Scientist: The target is bacterial dihydrofolate reductase: MKRYKAIAAMAENRVIGNNGDIPWHLPEDFQWFKQTTMGGILVMGRKTYDSIGRPLPGRDTFVFSRTPREIKGVHSFTDLEMLEHFKTDKTIWIAGGAEIYRQLLPHCSDLYLTRVHRSCEGDALFPPFEDSFKFHETVLTTTDFSVEHWTNQIL

The starting design is a 69-residue minibinder: DLLDEALAENPELSDDQREILREAYIIADSRGGLRYGIKYYKEAVEDEEMAELVKAFLERVDKYWEENQ

Backbone model:
């Protein structure tokens, strides 16, 4: 089995972003993301990468872009099938945006989903997943968010 | 590390201001990233001197990572 896992955060109205920006400020969720992905591979779309601005230390950064461009310190690719042929023992974390989740979430064995405890305005939404994934447990709860673990029931 | 250096260079910061720098450092190395951090703290920190300090710190982190990746 491929070690694809998704890590995401969404508001109550399923918003994950607004013009490439994160519409909330949740440092504990950012720390959860760092701790969970450290040592792994991060796969993201170009818009998500641009919002971060640099490869994140301790993780290998893979950026999907339909318009290929060399980015220092980043593995760029234009065909998501190329990711399936990449040989690695590391966990491959699917980290957004909306299009990347839509294409790759069906291939993930696990989804770690932060539920932000409010609605936010935004233009990017997390794709439907509830028919394909089964809730397993809540990993972490704070006043402002909860992190849920869902497992893929189709794989 | 860069956070320790920044704190040592600014011994007069309050505990709350120190926490802002720690938080910014966490965000820079996470899903938020440097761009989010610079934008957020420019708006969220009322003390203009502190807001400029956070921005300068994040730019220093950015430069360090560029030079050491």
């Amino acid at each position: 089995m491929k070690r694809y896992k998704a890590i995401a955060a969404m508001a109550e109205n399923r918003v994950i972003g607004n013009n490439g920006d994160i519409p909330w400020h949740l440092p504990e969720d950012f720390q959860w993301f760092k701790q969970t992905t450290m040592g792994g591979i991060l796969v993201m779309g170009r818009k998500t990468y641009d919002s971060i601005g640099r490869p994140l230390p301790g993780r290998d950064t893979f950026v999907f872009s339909r318009t290929p461009r060399e980015i220092k310190g980043v593995h760029s690719f234009t065909d998501l099938e190329m990711l399936e042929h990449f040989k690695t023992d590391k966990t491959i974390w699917i980290a957004g945006g909306a299009e990347i989740y839509r294409q790759l979430l069906p291939h993930c064995s696990d989804l770690y989903l932060t539920r932000v405890h409010r609605s936010c305005e935004g233009d990017a939404l997390f794709p439907p997943f509830e028919d394909s994934f089964k809730f397993h447990e809540t990993v972490l709860t704070t006043t402002d968010f909860s992190v849920e673990h869902w497992t893929n029931q189709i794989l | 590390d860069l956070l320790d250096e920044a704190l040592a260079e600014n011994p007069e910061l309050s505990d709350d201001q120190r926490e802002i720098l720690r938080e910014a450092y966490i965000i820079a190395d996470s899903r938020g990233g440097l761009r989010y951090g610079i934008k957020y703290y420019k708006e969220a920190v009322e003390d203009e001197e502190m807001a400029e300090l956070v921005k300068a710190f994040l730019e220093r982190v950015d430069k360090y990572w560029e030079e050491n990746q």

How does it sit?

Colleague: These structures and outcomes come from computation, not experiment. On the binder's second helix, Glu23, Ile26 and Ile27 meet the target's His25, Pro27, Phe30 and Gln31, while Asp29 forms salt bridges to its Lys34 and Arg59. The following loop puts Arg31 against the target's Ile22, Phe30 and Phe33. On the third helix, Leu34 and Arg35 lie along target residues 50 to 54, Lys39 pairs with the target's Asp21, and Tyr36, Tyr40 and Tyr41 gather around its His25. On the fourth, Asp62 and Trp65 meet the target's Arg54 and Pro57, respectively.

Scientist: Taking that as the baseline, does Trp65Leu gain or lose affinity?

Colleague: It is predicted to lose a great deal. The binder's Trp65 rests on the target's Pro57, and with leucine no reliable binding arrangement emerges. Proline stacks well against aromatic rings, so the smaller, branched side chain probably supports it poorly.

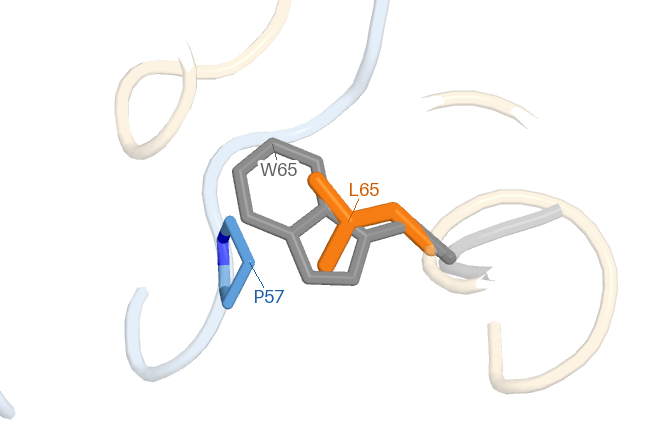
Trp65Leu overlaid on the earlier pose near the target's Pro57, with the old side chain gray, the new one orange and target residues blue. Here and below, any dashes link polar atoms that lie close in one sampled model; the text follows the consensus of the predictions, so the two can differ.

Scientist: Tyr40Lys: keep or toss?

Colleague: Toss; predicted binding worsens sharply. The binder's Tyr40 lies against the target's His25, and the lysine design has no dependable pose. A flexible, charged chain seems a poor replacement for a flat ring beside that histidine.

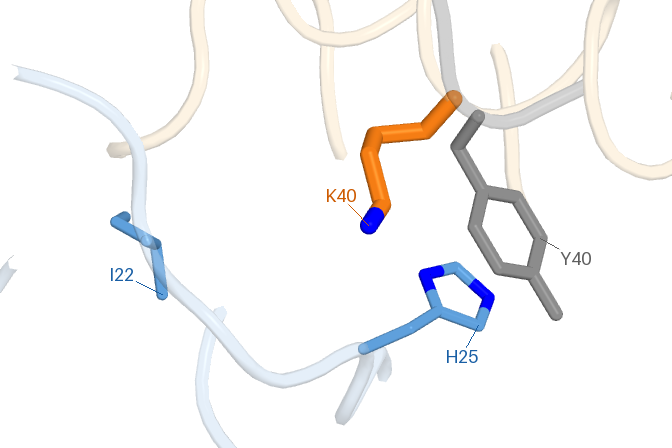
Tyr40Lys beside the target's Ile22 and His25.

Scientist: What would you expect Arg31Asn + Leu34Ile to do to binding?

Colleague: Probably strengthen it, so this becomes the baseline. In the binder's loop, Arg31 touches the target's Ile22, Phe30 and Phe33, whereas asparagine keeps only Phe33. Ile34 merely grazes the target's Ile52 and Arg54, giving up leucine's backbone hydrogen bond and packing, and the binder's Arg35 leaves the target's Ser51. Those losses don't explain the gain. Removing a charge from hydrophobic surroundings may help, but neither substitution can be credited alone.

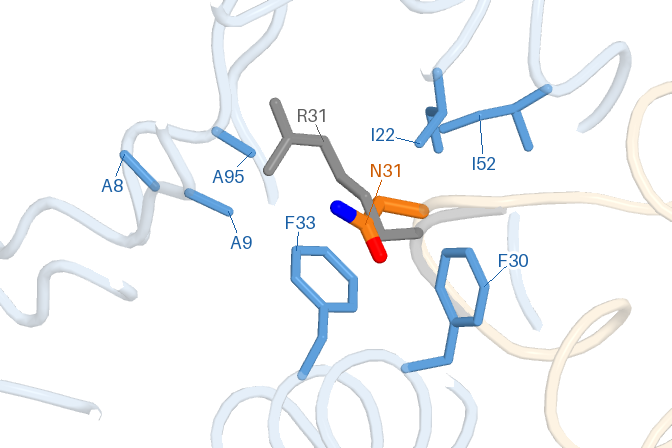
Arg31Asn among target residues including Ile22, Phe30 and Phe33.

Scientist: Does Asp29Ser + Tyr41His gain or lose against that baseline?

Colleague: It loses heavily in the prediction, with no convincing pose. Serine lacks the charge that pairs the binder's Asp29 with the target's Lys34 and Arg59, and histidine offers the target's His25 a smaller ring than Tyr41 does. Either could be responsible.

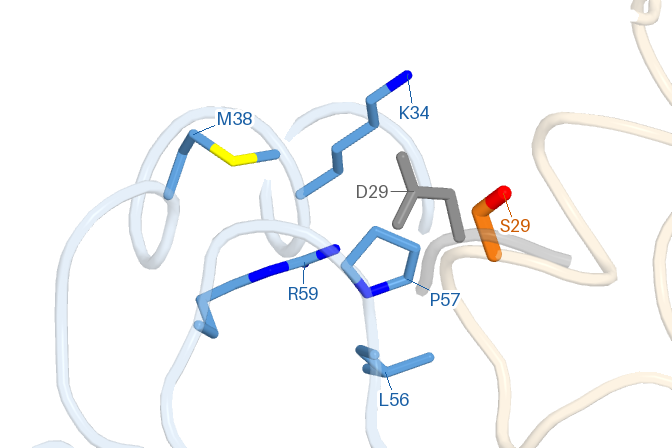
Asp29Ser overlaid on the earlier pose near the target's Lys34, Pro57 and Arg59.

Scientist: Would you keep Glu23Lys?

Colleague: No, modelled binding is much worse. In this baseline the binder's Glu23 sits against the target's Pro27, and with lysine the complex has no clear arrangement. That contact alone hardly explains it, though a positive charge may suit the nearby target His25 poorly, since glutamate can hydrogen-bond to it.

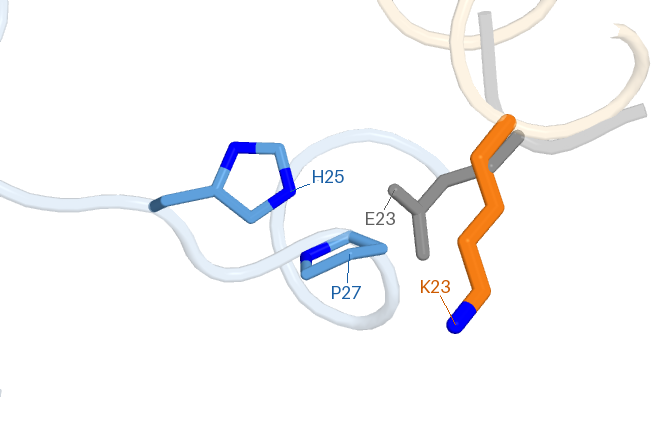
Glu23Lys near the target's His25 and Pro27.

Scientist: What should Gly32Lys + Tyr40Gln do?

Colleague: Weaken predicted binding greatly, leaving the pose uncertain. The binder's loop residue Gly32 just brushes the target's Ile22, Phe30 and Ser51, where lysine may be too bulky. Glutamine also removes the ring at binder position 40 from the target's His25, which could be enough by itself.

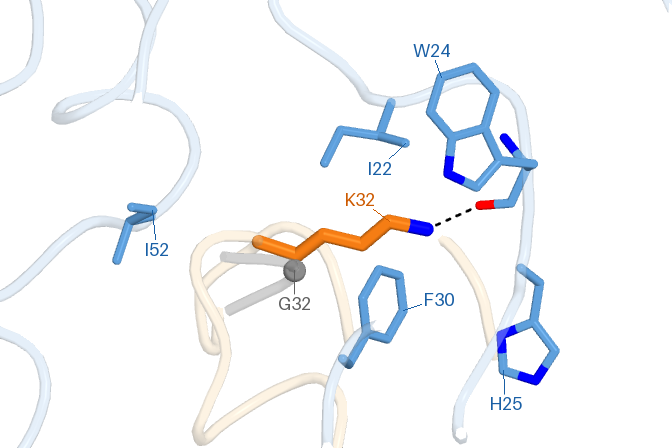
Gly32Lys near the target's Ile22, Phe30 and Ile52.

Scientist: Does Asp15Glu + Arg35Lys gain or lose affinity?

Colleague: It gains in the prediction, and both substitutions carry forward. Binder position 15 has no lasting target contact with either acid. On the third helix, Lys35 preserves arginine's hydrogen bond to the backbone of the target's Asp50 and adds packing on Gly53. The slimmer side chain may fit that surface better, although its effect isn't isolated.

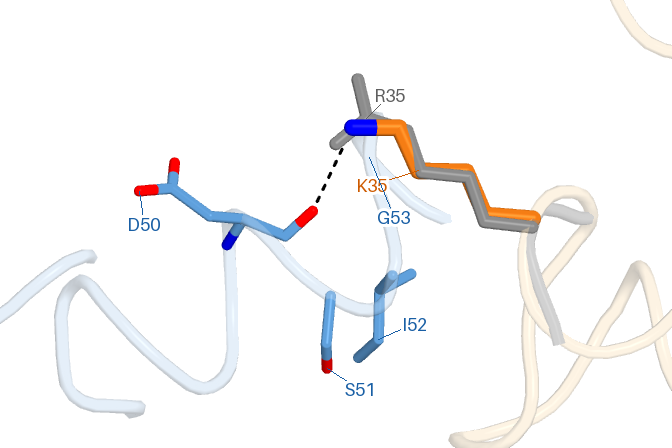
Arg35Lys alongside the target's Asp50, Ser51, Ile52 and Gly53.

Scientist: Keep or toss Trp65Leu + Glu66Asp?

Colleague: Toss; computed binding falls steeply and no trustworthy pose remains. In this baseline the binder's Trp65 covers the target's Arg54 and Pro57, while Glu66 forms salt bridges to its Arg54 and Lys72. Aspartate keeps the charge with less reach, but the leucine is damaging even alone, so this says little about aspartate.

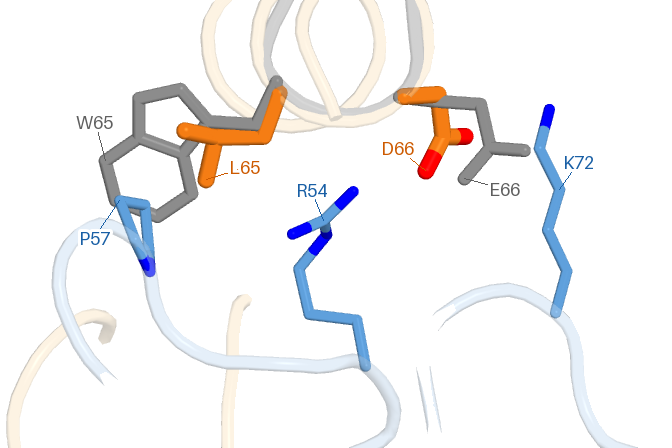
Trp65Leu + Glu66Asp overlaid on the earlier pose by the target's Arg54, Pro57 and Lys72.

Scientist: What do you expect from Ile27Glu + Ala28Met?

Colleague: Much weaker predicted binding, without a settled pose. The binder's Ile27 packs against the target's Phe30, and Ala28 lightly touches its Leu56. Glutamate brings a charge to a hydrophobic contact, while methionine may crowd the space beside the helix. Both are plausible causes.

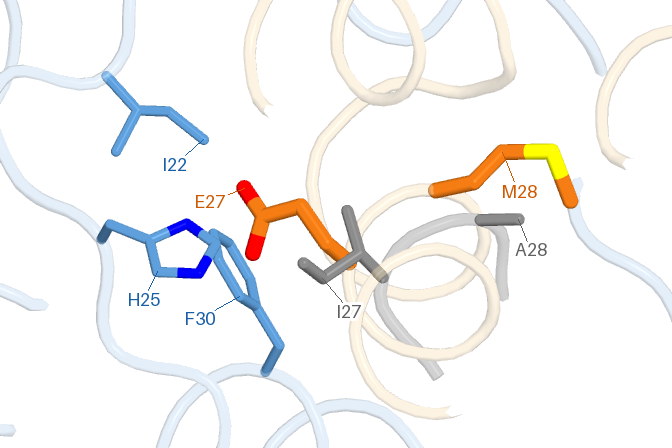
Ile27Glu + Ala28Met overlaid on the earlier pose near the target's Ile22, His25 and Phe30.

Scientist: Is affinity gained or lost with Asn31Tyr?

Colleague: Gained, by the prediction, making this the new baseline. The binder's Asn31 reaches only the target's Phe33. Tyrosine packs against the target's Ile22, Asp29, Phe30 and Phe33, and hydrogen-bonds to its Trp24 and Asp29. The binder's Ser30 also gains a hydrogen bond to the backbone of the target's Phe30. This single substitution suggests a pocket suited to a ring with a polar tip: the ring fills the hydrophobic part, and the hydroxyl can find polar partners.

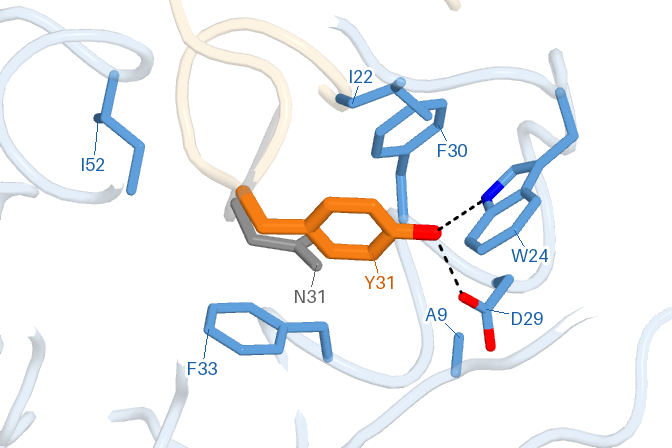
Asn31Tyr among the target's Ile22, Trp24, Asp29, Phe30 and Phe33.

Scientist: Is Asp29Glu + Ser30Gly one to keep?

Colleague: No, binding is predicted to be far poorer. The binder's Glu29 retains the salt bridge to the target's Lys34 and the backbone hydrogen bond to Arg59, and it adds contact with Pro57, but the Arg59 salt bridge disappears. Gly30 gives up serine's hydrogen bond and packing at the target's Phe30. Elsewhere, the binder's Lys35 picks up the target's Ile52, while Tyr41 leaves His25. The acid's length may matter as well as its charge, though glycine could also loosen the loop.

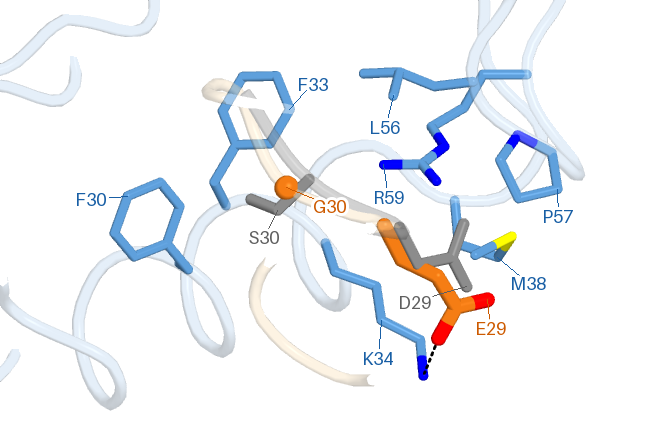
Asp29Glu + Ser30Gly near the target's Phe30, Lys34, Pro57 and Arg59.

Scientist: How would Tyr41Asn + Gln69Asn affect binding?

Colleague: It is expected to weaken it greatly, and the binder's placement becomes unclear. Its Tyr41 leans on the target's His25, whereas the terminal Gln69 only skims the target's Arg54, Pro55 and Lys72. Losing the ring is the likelier cause, though that is an inference from a pair.

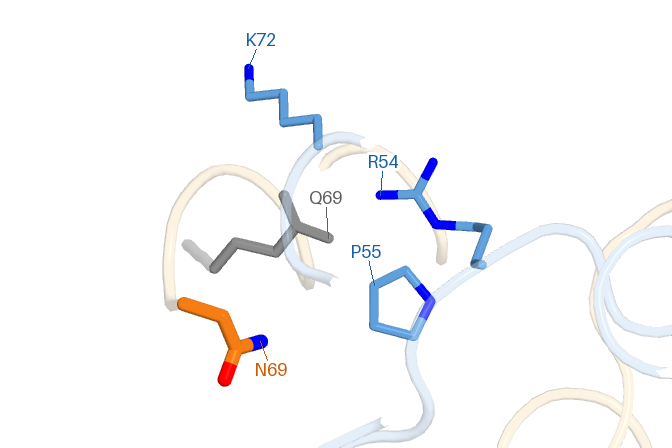
Gln69Asn near the target's Arg54, Pro55 and Lys72.

Scientist: Does Asp29Lys + Lys39Arg gain or lose?

Colleague: It loses a lot of predicted affinity and has no credible pose. Lysine at binder position 29 puts a positive charge beside the target's Lys34 and Arg59, probably trading attraction for repulsion. Arginine at 39 keeps the charge that pairs with the target's Asp21, so it seems the milder change.

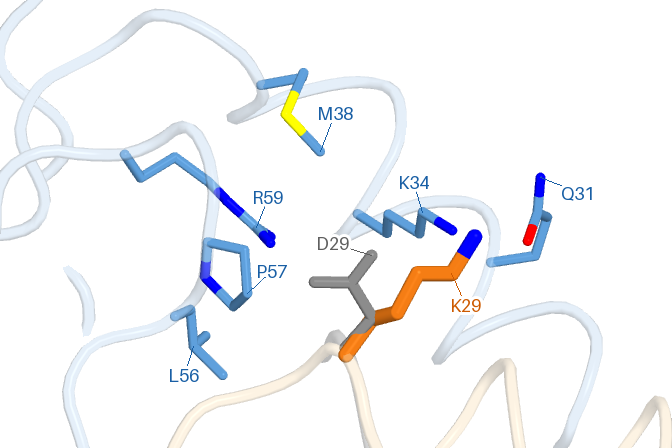
Asp29Lys overlaid on the earlier pose by the target's Lys34, Pro57 and Arg59.

Scientist: Ile26Leu + Lys35Phe: keep or toss?

Colleague: Toss; modelled binding drops sharply. The binder's Ile26 touches the target's Phe30 and Gln31, but leucine keeps only Gln31. Phe35 cannot supply lysine's side-chain hydrogen bond to the target's Asp50 backbone, and it makes no lasting contact at all. The binder's Tyr36 gains packing on the target's His25, but Glu66 loses its salt bridge to the target's Lys72. The missing hydrogen-bond donor may be part of the cost.

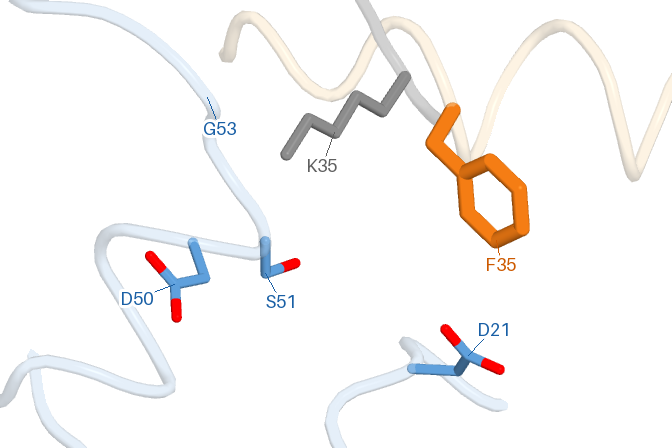
Lys35Phe near the target's Asp50, Ser51 and Gly53.

Scientist: What would Asp29Gln + Trp65Met do?

Colleague: Probably weaken binding substantially; no firm pose is predicted. Glutamine at binder position 29 cannot form salt bridges to the target's Lys34 and Arg59, and methionine at 65 lacks the broad ring that covers its Arg54 and Pro57. Their shares can't be separated.

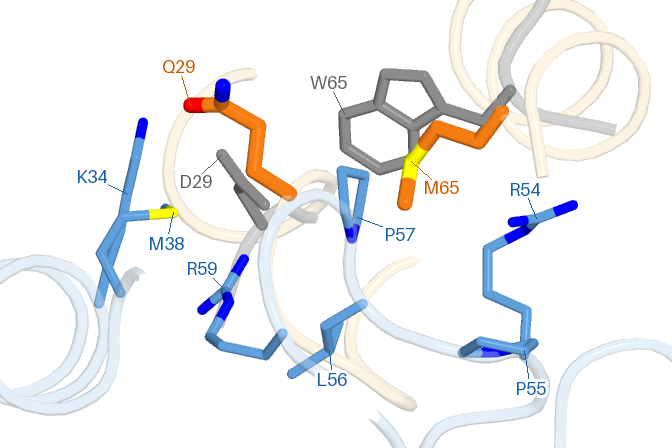
Asp29Gln + Trp65Met overlaid on the earlier pose near the target's Lys34, Arg54, Pro57 and Arg59.

Scientist: Does Tyr31Arg + Tyr40Arg gain or lose affinity?

Colleague: The predicted loss is large. The binder's Arg31 still touches the target's Phe30 and Phe33, but loses tyrosine's packing on Ile22 and Asp29 and its hydrogen bonds in the pocket. Arg40 still meets the target's His25, so contact there is no guarantee of a good design. The binder's Glu23 also loses its hydrogen bond to His25, and Lys35 comes off the target's Gly53. Both sites seem to prefer tyrosine.

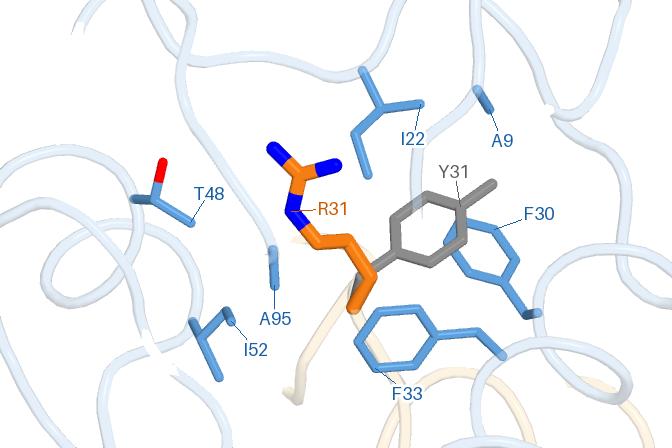
Tyr31Arg among target residues including Ile22, Phe30 and Phe33.

Scientist: Keep or toss Asp29Gly + Glu66Met?

Colleague: Toss; predicted binding worsens, though less drastically than with the other substitutions at 29. The binder's Gly29 keeps the backbone hydrogen bond to the target's Arg59, but neither salt bridge. Met66 loses glutamate's pairing with the target's Arg54 and Lys72, and the binder's Trp65 slips off Arg54. Lost charge pairing fits the decline, but the contacts don't explain why it is milder.

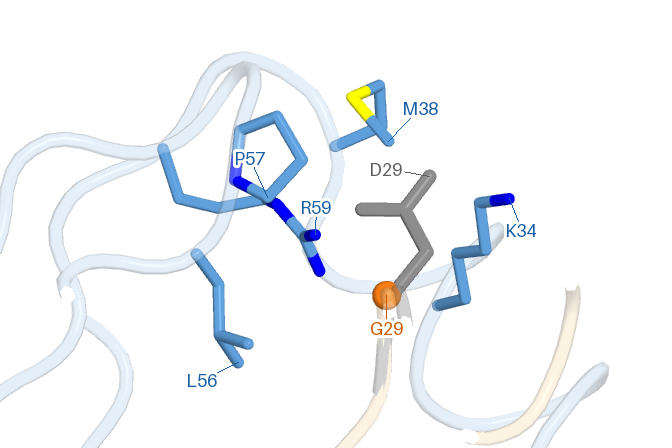
Asp29Gly near the target's Lys34, Pro57 and Arg59.

Scientist: And what do you expect of Tyr40Ala + Glu66Ala?

Colleague: Far weaker computed binding, with no dependable pose. The alanines remove the binder's ring from the target's His25 and its acid from the target's Arg54 and Lys72. Either may contribute, and every replacement of Tyr40 appears in a much poorer design.

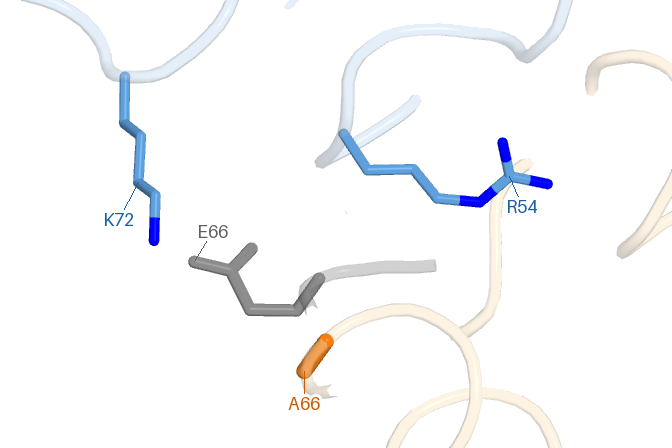
Glu66Ala near the target's Arg54 and Lys72.

Scientist: Which design comes out best overall?

Colleague: The one that differs from the start by Asp15Glu + Arg31Tyr + Leu34Ile + Arg35Lys. It is predicted to bind far better, with a confidently modelled interface: DLLDEALAENPELSEDQREILREAYIIADSYGGIKYGIKYYKEAVEDEEMAELVKAFLERVDKYWEENQ

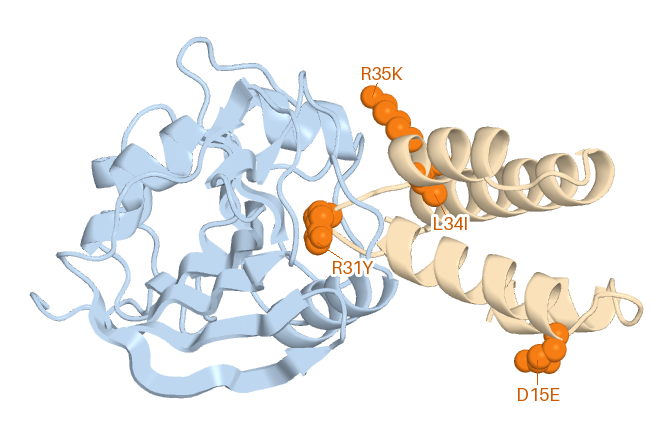
The final complex, with the target pale blue, the binder pale orange and side chains that differ from the start as orange spheres.

Scientist: So what does this target want from a binder?

Colleague: The predictions favor tyrosine at binder position 31, filling the pocket by the target's Ile22, Phe30 and Phe33 and hydrogen-bonding to its Trp24 and Asp29. They favor tryptophan at 65 over the target's Pro57, and tyrosine at 40 and glutamate at 23 near its His25. Each of these has support from a single substitution.

Paired substitutions suggest, less firmly, aspartate at binder position 29 for the target's Lys34 and Arg59, glutamate at 66 for its Arg54 and Lys72, and lysine at 35 for its Asp50 backbone. They also point to keeping tyrosine at 41 beside the target's His25, and Ile26, Ile27 and Ser30 against its Phe30. The binder's Tyr36 and Asp62 make contacts too, but are never varied.

The predictions argue against replacing the interface's aromatic rings with small or flexible side chains, putting charge against the target's Phe30, placing lysine at binder position 23, and removing or reversing the negative charges that face the target's basic residues.